How does a binder get a grip on a surface where tyrosines and aliphatic side chains sit among aspartates? The greasy groups need covering, while the charged ones need water or a polar partner. That is the problem posed by this site on a DUF306 domain-containing protein from Stenotrophomonas, and our binder is a nanobody. Every structure and every effect on binding here is computed, with nothing measured at the bench.

The target sequence: MVLTGCGYKTETGTGLLTEFEYLGCAGDWNETIYDPEVTVSGTPGAATFLVRNPAGCGYDQGSNGKARVDGNTLKLDYTLSSSGGDMAACICEYRARFLISGLPADVTKVRVNGDKARLKGDLIRTSEAPPR

The starting nanobody: QVQLVESGGGMVQPGGSLRLSCAASGFSVSDAEMSWVRRAPGKGPEWVSTISPGGGITSYADSVKGRFTISRDNAKNTLYLQMNSLKPEDTALYYCTALDIPRTDGGRTPSFYWGQGTQVTVSS

Folding the sequences together gives this model.
């Protein structure tokens, strides 16, 4: 099976980040708060982090999703790029989905592309072992 | 007042190198998404490269990937583009852009700035 490099694609892995999917621009960013937002759902083995982040209009590709833990912070990064189109003087709401497995219990914060993110929903973490 | 001033353009032979600079004044680049955009003769603007405010995330158009390197020095309020292995199709007017997205409460809109451009000509 050959994966194409054009447009939106799902990237998969076996560590903390098990899947990344760029979802494109969902329209103009229409909020007065410009911090990214992360909506968390799912289970500790398959937690979905849906990212909404503002960036300049004109990016038609998203790739290179990465997740890492630094202290108590989950850092979610991905790359926006254009296939050669123009840049426009507007702000799009870009969306991306990160599938996270095994988020440590001591993580309390999320950053998206280096920016502090607003959380919607509780962080879903793997370390809650049954009582002995 | 806000100003972006590009420099470092010029004429160079194919295979040569140039380093563009963009000096910003009137605002701090530290929170800005910074980009290079070029306009070739007879064409509209074309995105070349973007760098995140912290500098940790860079992206490139496929046509320049592996040859161009974007960087920033926030202490000097300056953006750079190192251009190697230049080709005739890289001939263009190169613009620096800044998208300054406020991190504070409402009442202020994002600001988008363009420079005047610096000419790069790649010719035998």
């Amino acid at each position: 099976m050959v994966l194409t490099g054009c447009g939106y694609k799902t990237e998969t892995g076996t560590g903390l980040l098990t899947e990344f999917e760029y979802l494109g621009c969902a329209g103009d960013w229409n909020e007065t708060i410009y911090d990214p937002e992360v909506t968390v759902s799912g289970t500790p083995g398959a937690a979905t982090f849906l990212v909404r982040n503002p960036a300049g209009c004109g990016y038609d590709q998203g790739s290179n999703g990465k997740a890492r833990v630094d202290g108590n912070t989950l850092k979610l990064d991905y790359t926006l790029s254009s296939s050669g189109g123009d840049m426009a003087a507007c702000i799009c709401e870009y969306r991306a989905r990160f599938l996270i497995s095994g988020l440590p219990a001591d993580v309390t914060k999320v950053r998206v592309n280096g920016d502090k993110a607003r959380l919607k929903g509780d962080l879903i973490r793997t370390s809650e072992a049954p009582p002995r | 007042q806000v100003q972006l001033v590009e420099s470092g353009g010029g004429m160079v032979q194919p295979g040569g190198s140039l380093r563009l600079s963009c000096a910003a004044s009137g605002f701090s680049v530290s929170d800005a998404e910074m980009s290079w955009v070029r306009r070739a003769p007879g064409k509209g603007p074309e995105w070349v490269s973007t760098i995140s405010p912290g500098g940790g995330i860079t992206s490139y158009a496929d046509s320049v990937k592996g040859r161009f390197t974007i960087s920033r020095d926030n202490a000097k309020n300056t953006l750079y583009l190192q251009m190697n292995s230049l080709k005739p199709e890289d001939t263009a007017l190169y613009y620096c852009t800044a998208l300054d997205i406020p991190r504070t409460d409402g009442g202020r809109t994002p600001s988008f700035y363009w420079g005047q451009g610096t000419q790069v000509t790649v010719s035998s």

Residues are numbered sequentially along each chain, not by an antibody scheme. Each candidate is made from, and compared with, the best design so far, which I call the template.

We begin with T104I in the nanobody's CDR3, where the threonine has no steady contact with the target. The modelled interaction gets weaker. Isoleucine finds no partner either, and the binder's I101 loses its contact with target I91, so the effect may travel through the shape of the loop.

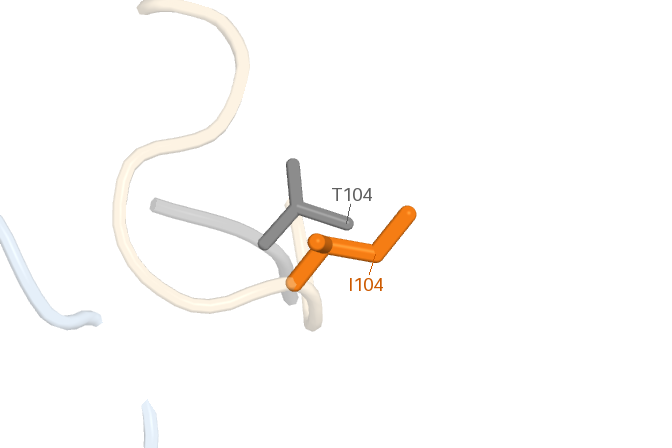
T104I, with the old side chain gray and the new one orange; target residues, blue in these close-ups, are too distant to appear here. Only one of the repeated predictions is pictured each time, with dashes for its possible hydrogen bonds; a bond that most other predictions lack is treated as absent in the text.

The next candidate combines P102F and G106N, both in CDR3. The proline grazes target Y34, and the glycine grazes target T32. The pair is predicted to be severely damaging, and the nanobody can no longer be placed with confidence. Proline and glycine both have unusual backbone preferences, so either edit could disturb the loop.

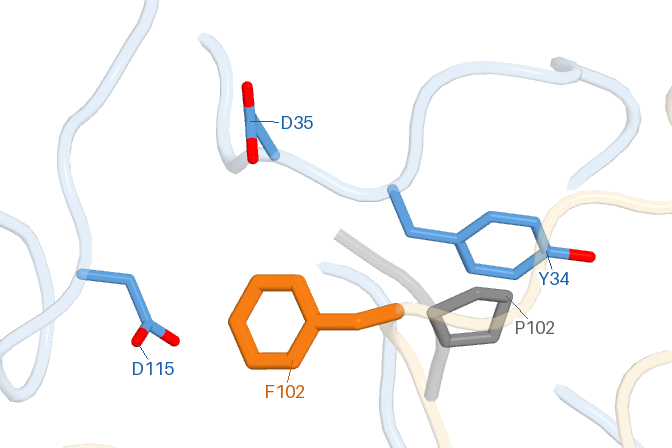
P102F, with target Y34, D35 and D115.

Now take I57T with R103Y. In CDR2, I57 lies against target D77 and N113, while R103 in CDR3 forms a salt bridge with target D115. Together the edits are expected to reduce affinity sharply. No reliable complex emerges. One edit shrinks a nonpolar surface and the other removes a charge, but we cannot divide the blame.

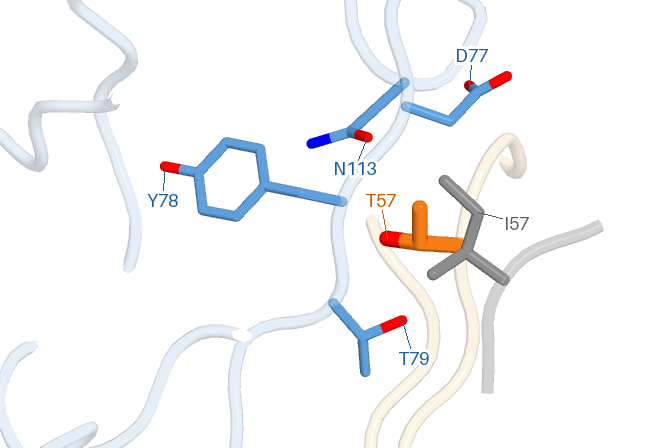
I57T, with target D77, Y78, T79 and N113.

T50I changes a CDR2 threonine that both hydrogen-bonds to target Y59 and rests against it. The modelled interaction becomes far weaker, with no dependable binding geometry. Isoleucine keeps threonine's branching but is larger and lacks the hydroxyl, which suggests that the hydrogen bond, the small size or both matter.

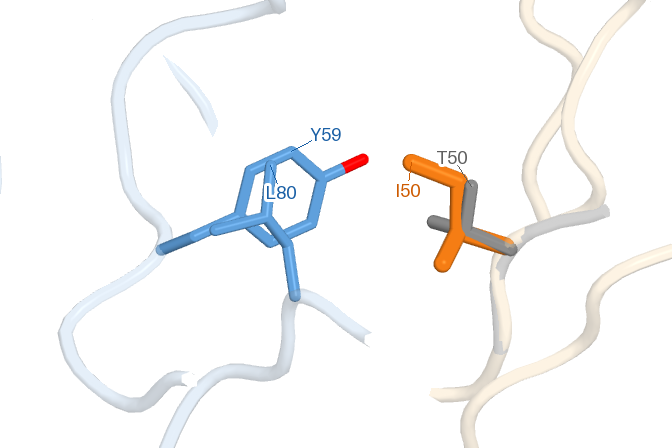
T50I overlaid on the template's pose, beside target Y59 and L80.

What about R103H alone, replacing the arginine that pairs with target D115? This is predicted to be highly damaging, and the nanobody's placement becomes uncertain. Histidine is shorter and mostly uncharged at neutral pH, so a plausible reading is that this particular template depends on the salt bridge.

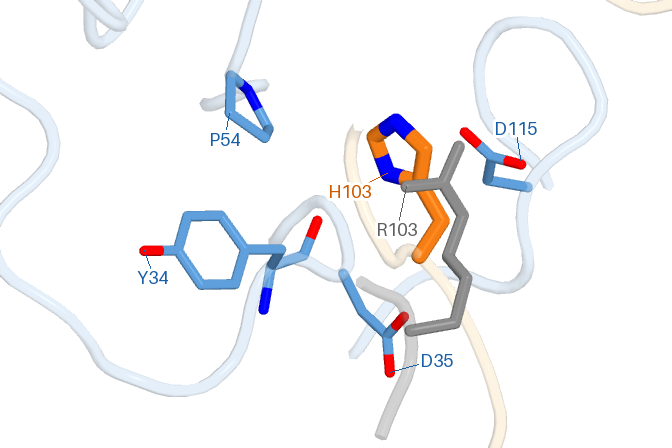
R103H, with target Y34, D35, P54 and D115.

Further along CDR3, P110G replaces a proline nestled against target Y34 and I91. Expected affinity falls steeply. There is no trustworthy pose to inspect, but glycine removes the ring's nonpolar surface and frees the backbone, and either could be costly.

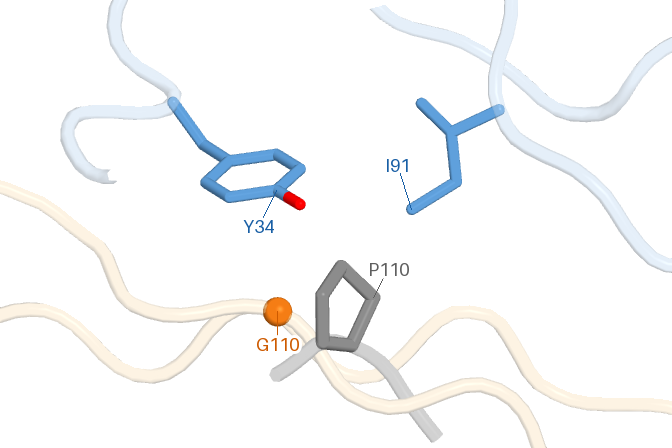
P110G, with target Y34 and I91.

We return to CDR2 with T50Y, again replacing the threonine that hydrogen-bonds to target Y59. The edit is predicted to be very damaging, and the complex is left poorly defined. Tyrosine has a hydroxyl, but carries it at the far end of a large ring. Taken with the isoleucine result, this points to a need for a compact polar residue.

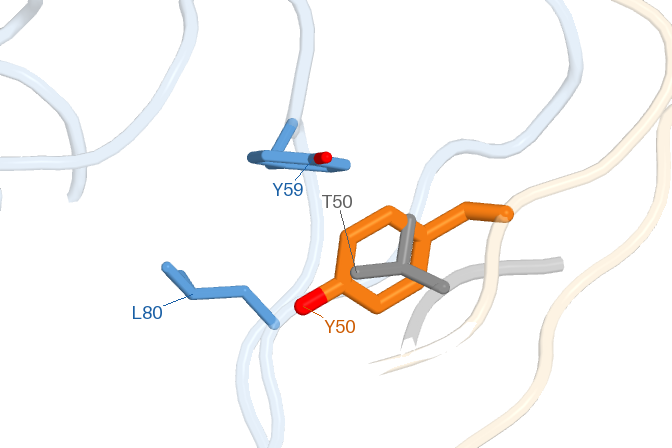
T50Y, with target Y59 and L80.

P102V changes only the CDR3 proline that brushes target Y34. The modelled interaction gets much weaker, and no convincing pose is found. Such a light contact hardly explains the loss, so I suspect that proline's hold on the backbone is what counts.

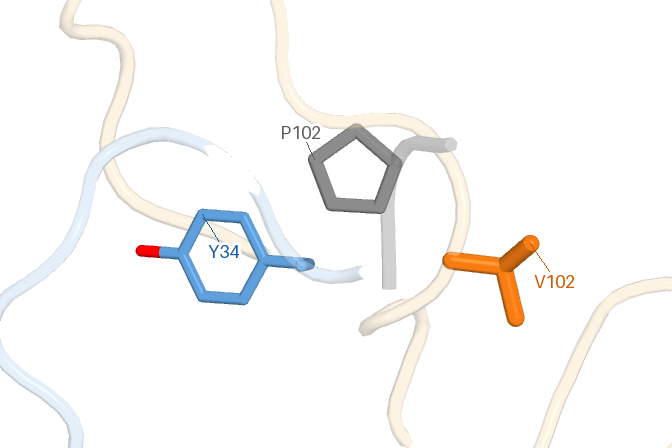
P102V overlaid on the template's pose, beside target Y34.

P102T puts a polar side chain in that same spot at the edge of target Y34. It is expected to reduce affinity greatly, again without a settled complex. Valine and threonine have similar shapes and different polarity, yet they fare alike, consistent with the missing proline ring being the problem.

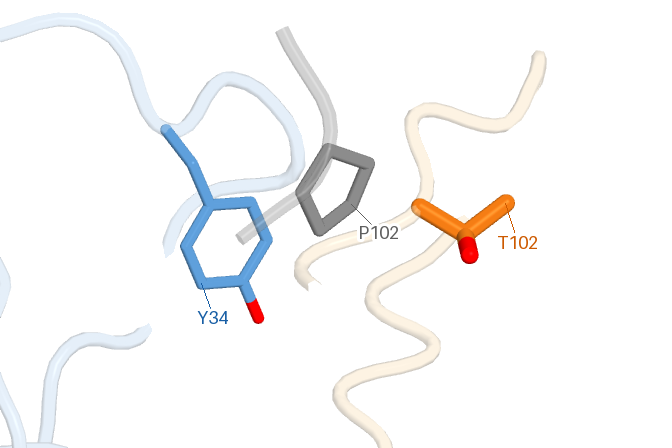
P102T, with target Y34.

Another candidate joins S59G to P102S. The binder's S59, in CDR2, hydrogen-bonds to the backbone of target L80 and touches S81, while the proline has its glancing contact with target Y34. The combination is predicted to be strongly damaging. No reliable arrangement results. Glycine cannot make the side-chain hydrogen bond, but losing the proline might be enough by itself.

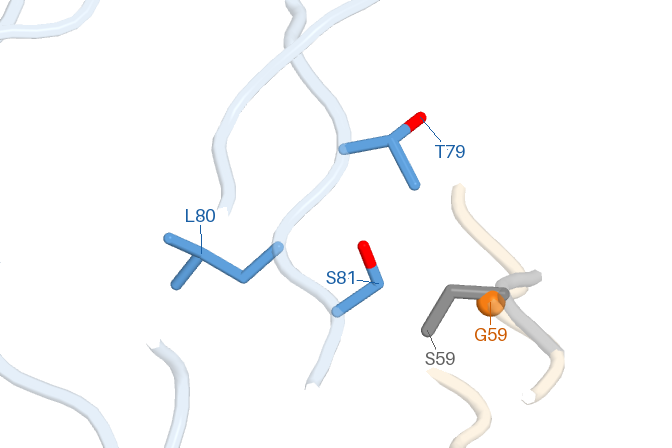
S59G overlaid on the template's pose, with target T79, L80 and S81.

S52F changes a CDR2 serine that has no consistent contact with the target. The modelled interaction gets far stronger, and this candidate becomes the template. The phenylalanine settles against target Y59 and L80, and the binder's I57 gains a contact with target T79. The ring probably covers a hydrophobic patch that serine is too small to reach.

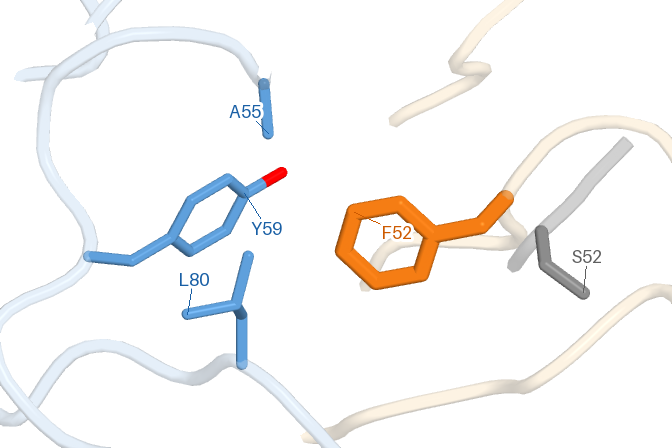
S52F, with target A55, Y59 and L80.

With F52 in place, S59H replaces the serine that bonds to the backbone of target L80 and sits against S81. Predicted affinity drops a long way, and the binding mode is unresolved. A hydrogen bond to a strand's backbone demands a precise approach, which a small hydroxyl may manage where a histidine ring cannot.

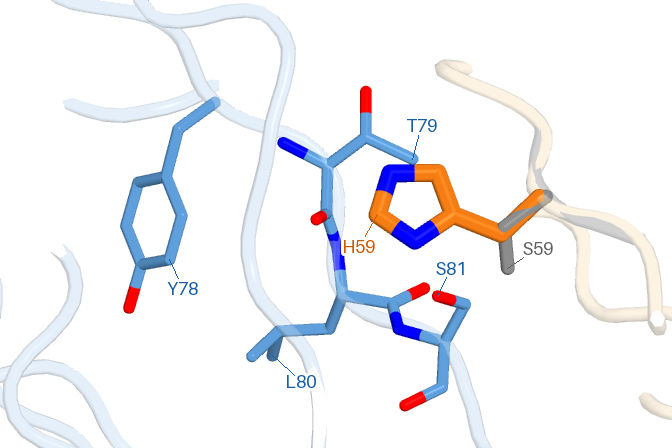
S59H overlaid on the template's pose, with target Y78, T79, L80 and S81.

Next comes R103N. In the current template, the arginine lies against target D115, forms a salt bridge with it and hydrogen-bonds to the backbone of target Y34. The edit is predicted to be tolerated, with about the same result, and the template keeps arginine. Asparagine only skims target D35, and the binder's I57 loses touch with target T79. Why so different from histidine? Perhaps F52 makes the salt bridge dispensable, or perhaps asparagine suits the loop better. Both template and substitution differ, so we cannot tell.

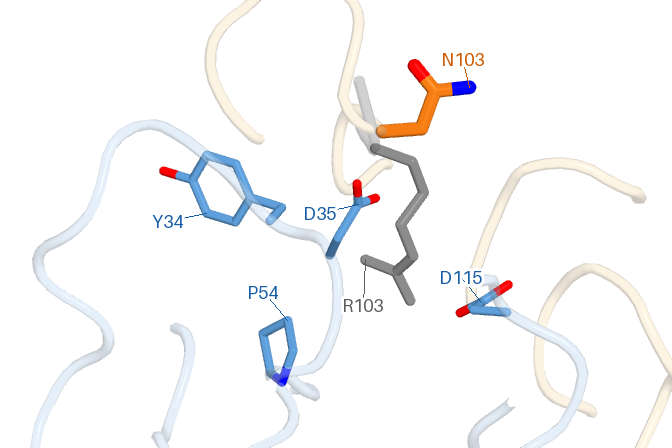
R103N, with target Y34, D35, P54 and D115.

I101M alters a CDR3 isoleucine seated among target Y34, A55 and I91. This is expected to enhance affinity, and it is carried forward. Methionine retains Y34 and I91 and reaches P54 in place of A55. The binder's F112 also picks up target C90 and I91, although its S59 slips away from target S81. A longer, unbranched chain likely adapts better to this nonpolar surface.

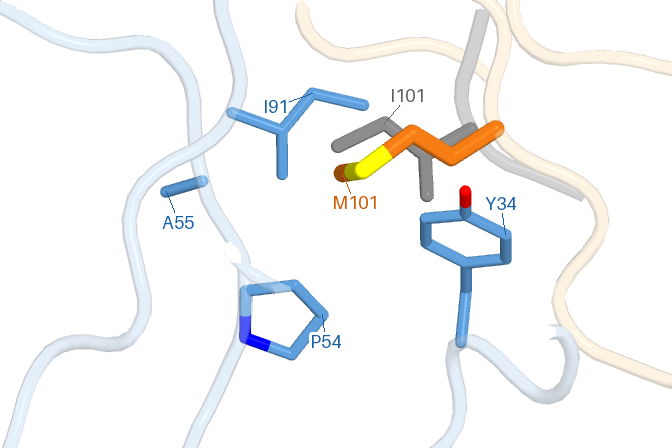
I101M, with target Y34, P54, A55 and I91.

On that template, consider G54R with L99I. The CDR2 glycine makes only faint contact with target N113 and D115, and the CDR3 leucine leans on target I91. The pair is predicted to be advantageous, and both edits are kept. R54 forms a salt bridge with target D115, while I99 just brushes target G56 and I91. The binder's R103 gives up its hydrogen bond to the backbone of target Y34. The new charge pair is an appealing explanation, but neither edit is tested alone.

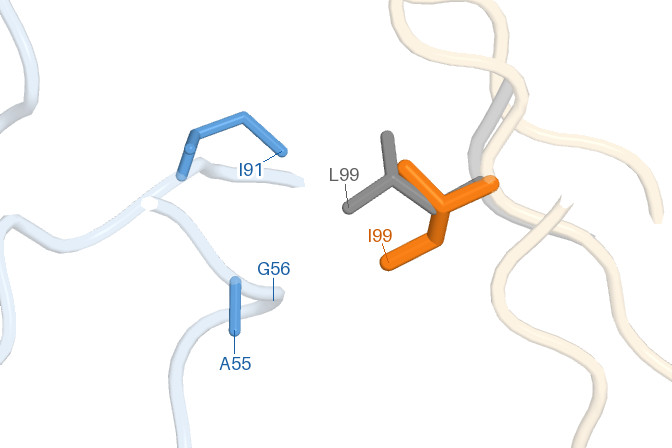
L99I, with target A55, G56 and I91.

The best design overall therefore carries S52F, G54R, L99I and I101M. Its modelled interaction is far stronger than that of the starting nanobody, and its interface is predicted with confidence.

Its sequence: QVQLVESGGGMVQPGGSLRLSCAASGFSVSDAEMSWVRRAPGKGPEWVSTIFPRGGITSYADSVKGRFTISRDNAKNTLYLQMNSLKPEDTALYYCTAIDMPRTDGGRTPSFYWGQGTQVTVSS

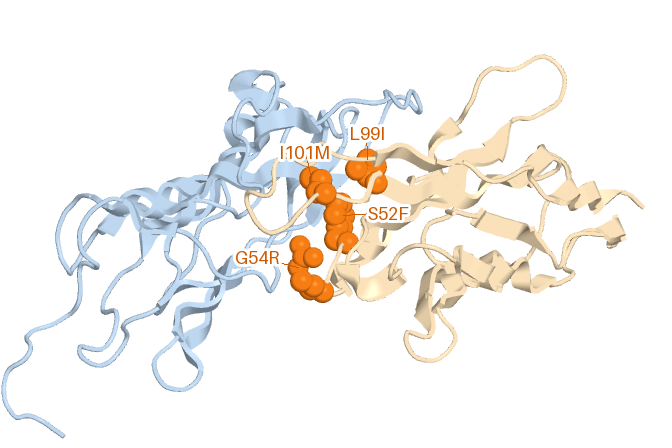
The whole final complex, with the target pale blue, the binder pale orange and the side chains that differ from the start as orange spheres.

So what does this target want from a binder? The predictions favor covering two hydrophobic patches while keeping well-placed polar contacts. Around target Y59 and L80, they favor an aromatic ring at binder position 52, with small hydroxyl residues at 50 and 59. The binder's E33 hydrogen-bonds to target Y59, and its framework W47 lies against the same tyrosine, though neither is varied here. Around target Y34 and I91, they favor a flexible nonpolar methionine at binder position 101 and prolines at 102 and 110, with F112 alongside.

Near target D115, the best design offers an arginine from position 54, favored in combination with isoleucine at 99. The binder's R103 is no longer among its main contacts, while I57 still lies against target D77, T79 and N113. The predictions argue against bulk at binder positions 50 and 59, against replacing either of those CDR3 prolines, and against assuming that a loop residue is free to change because it makes little contact with the target.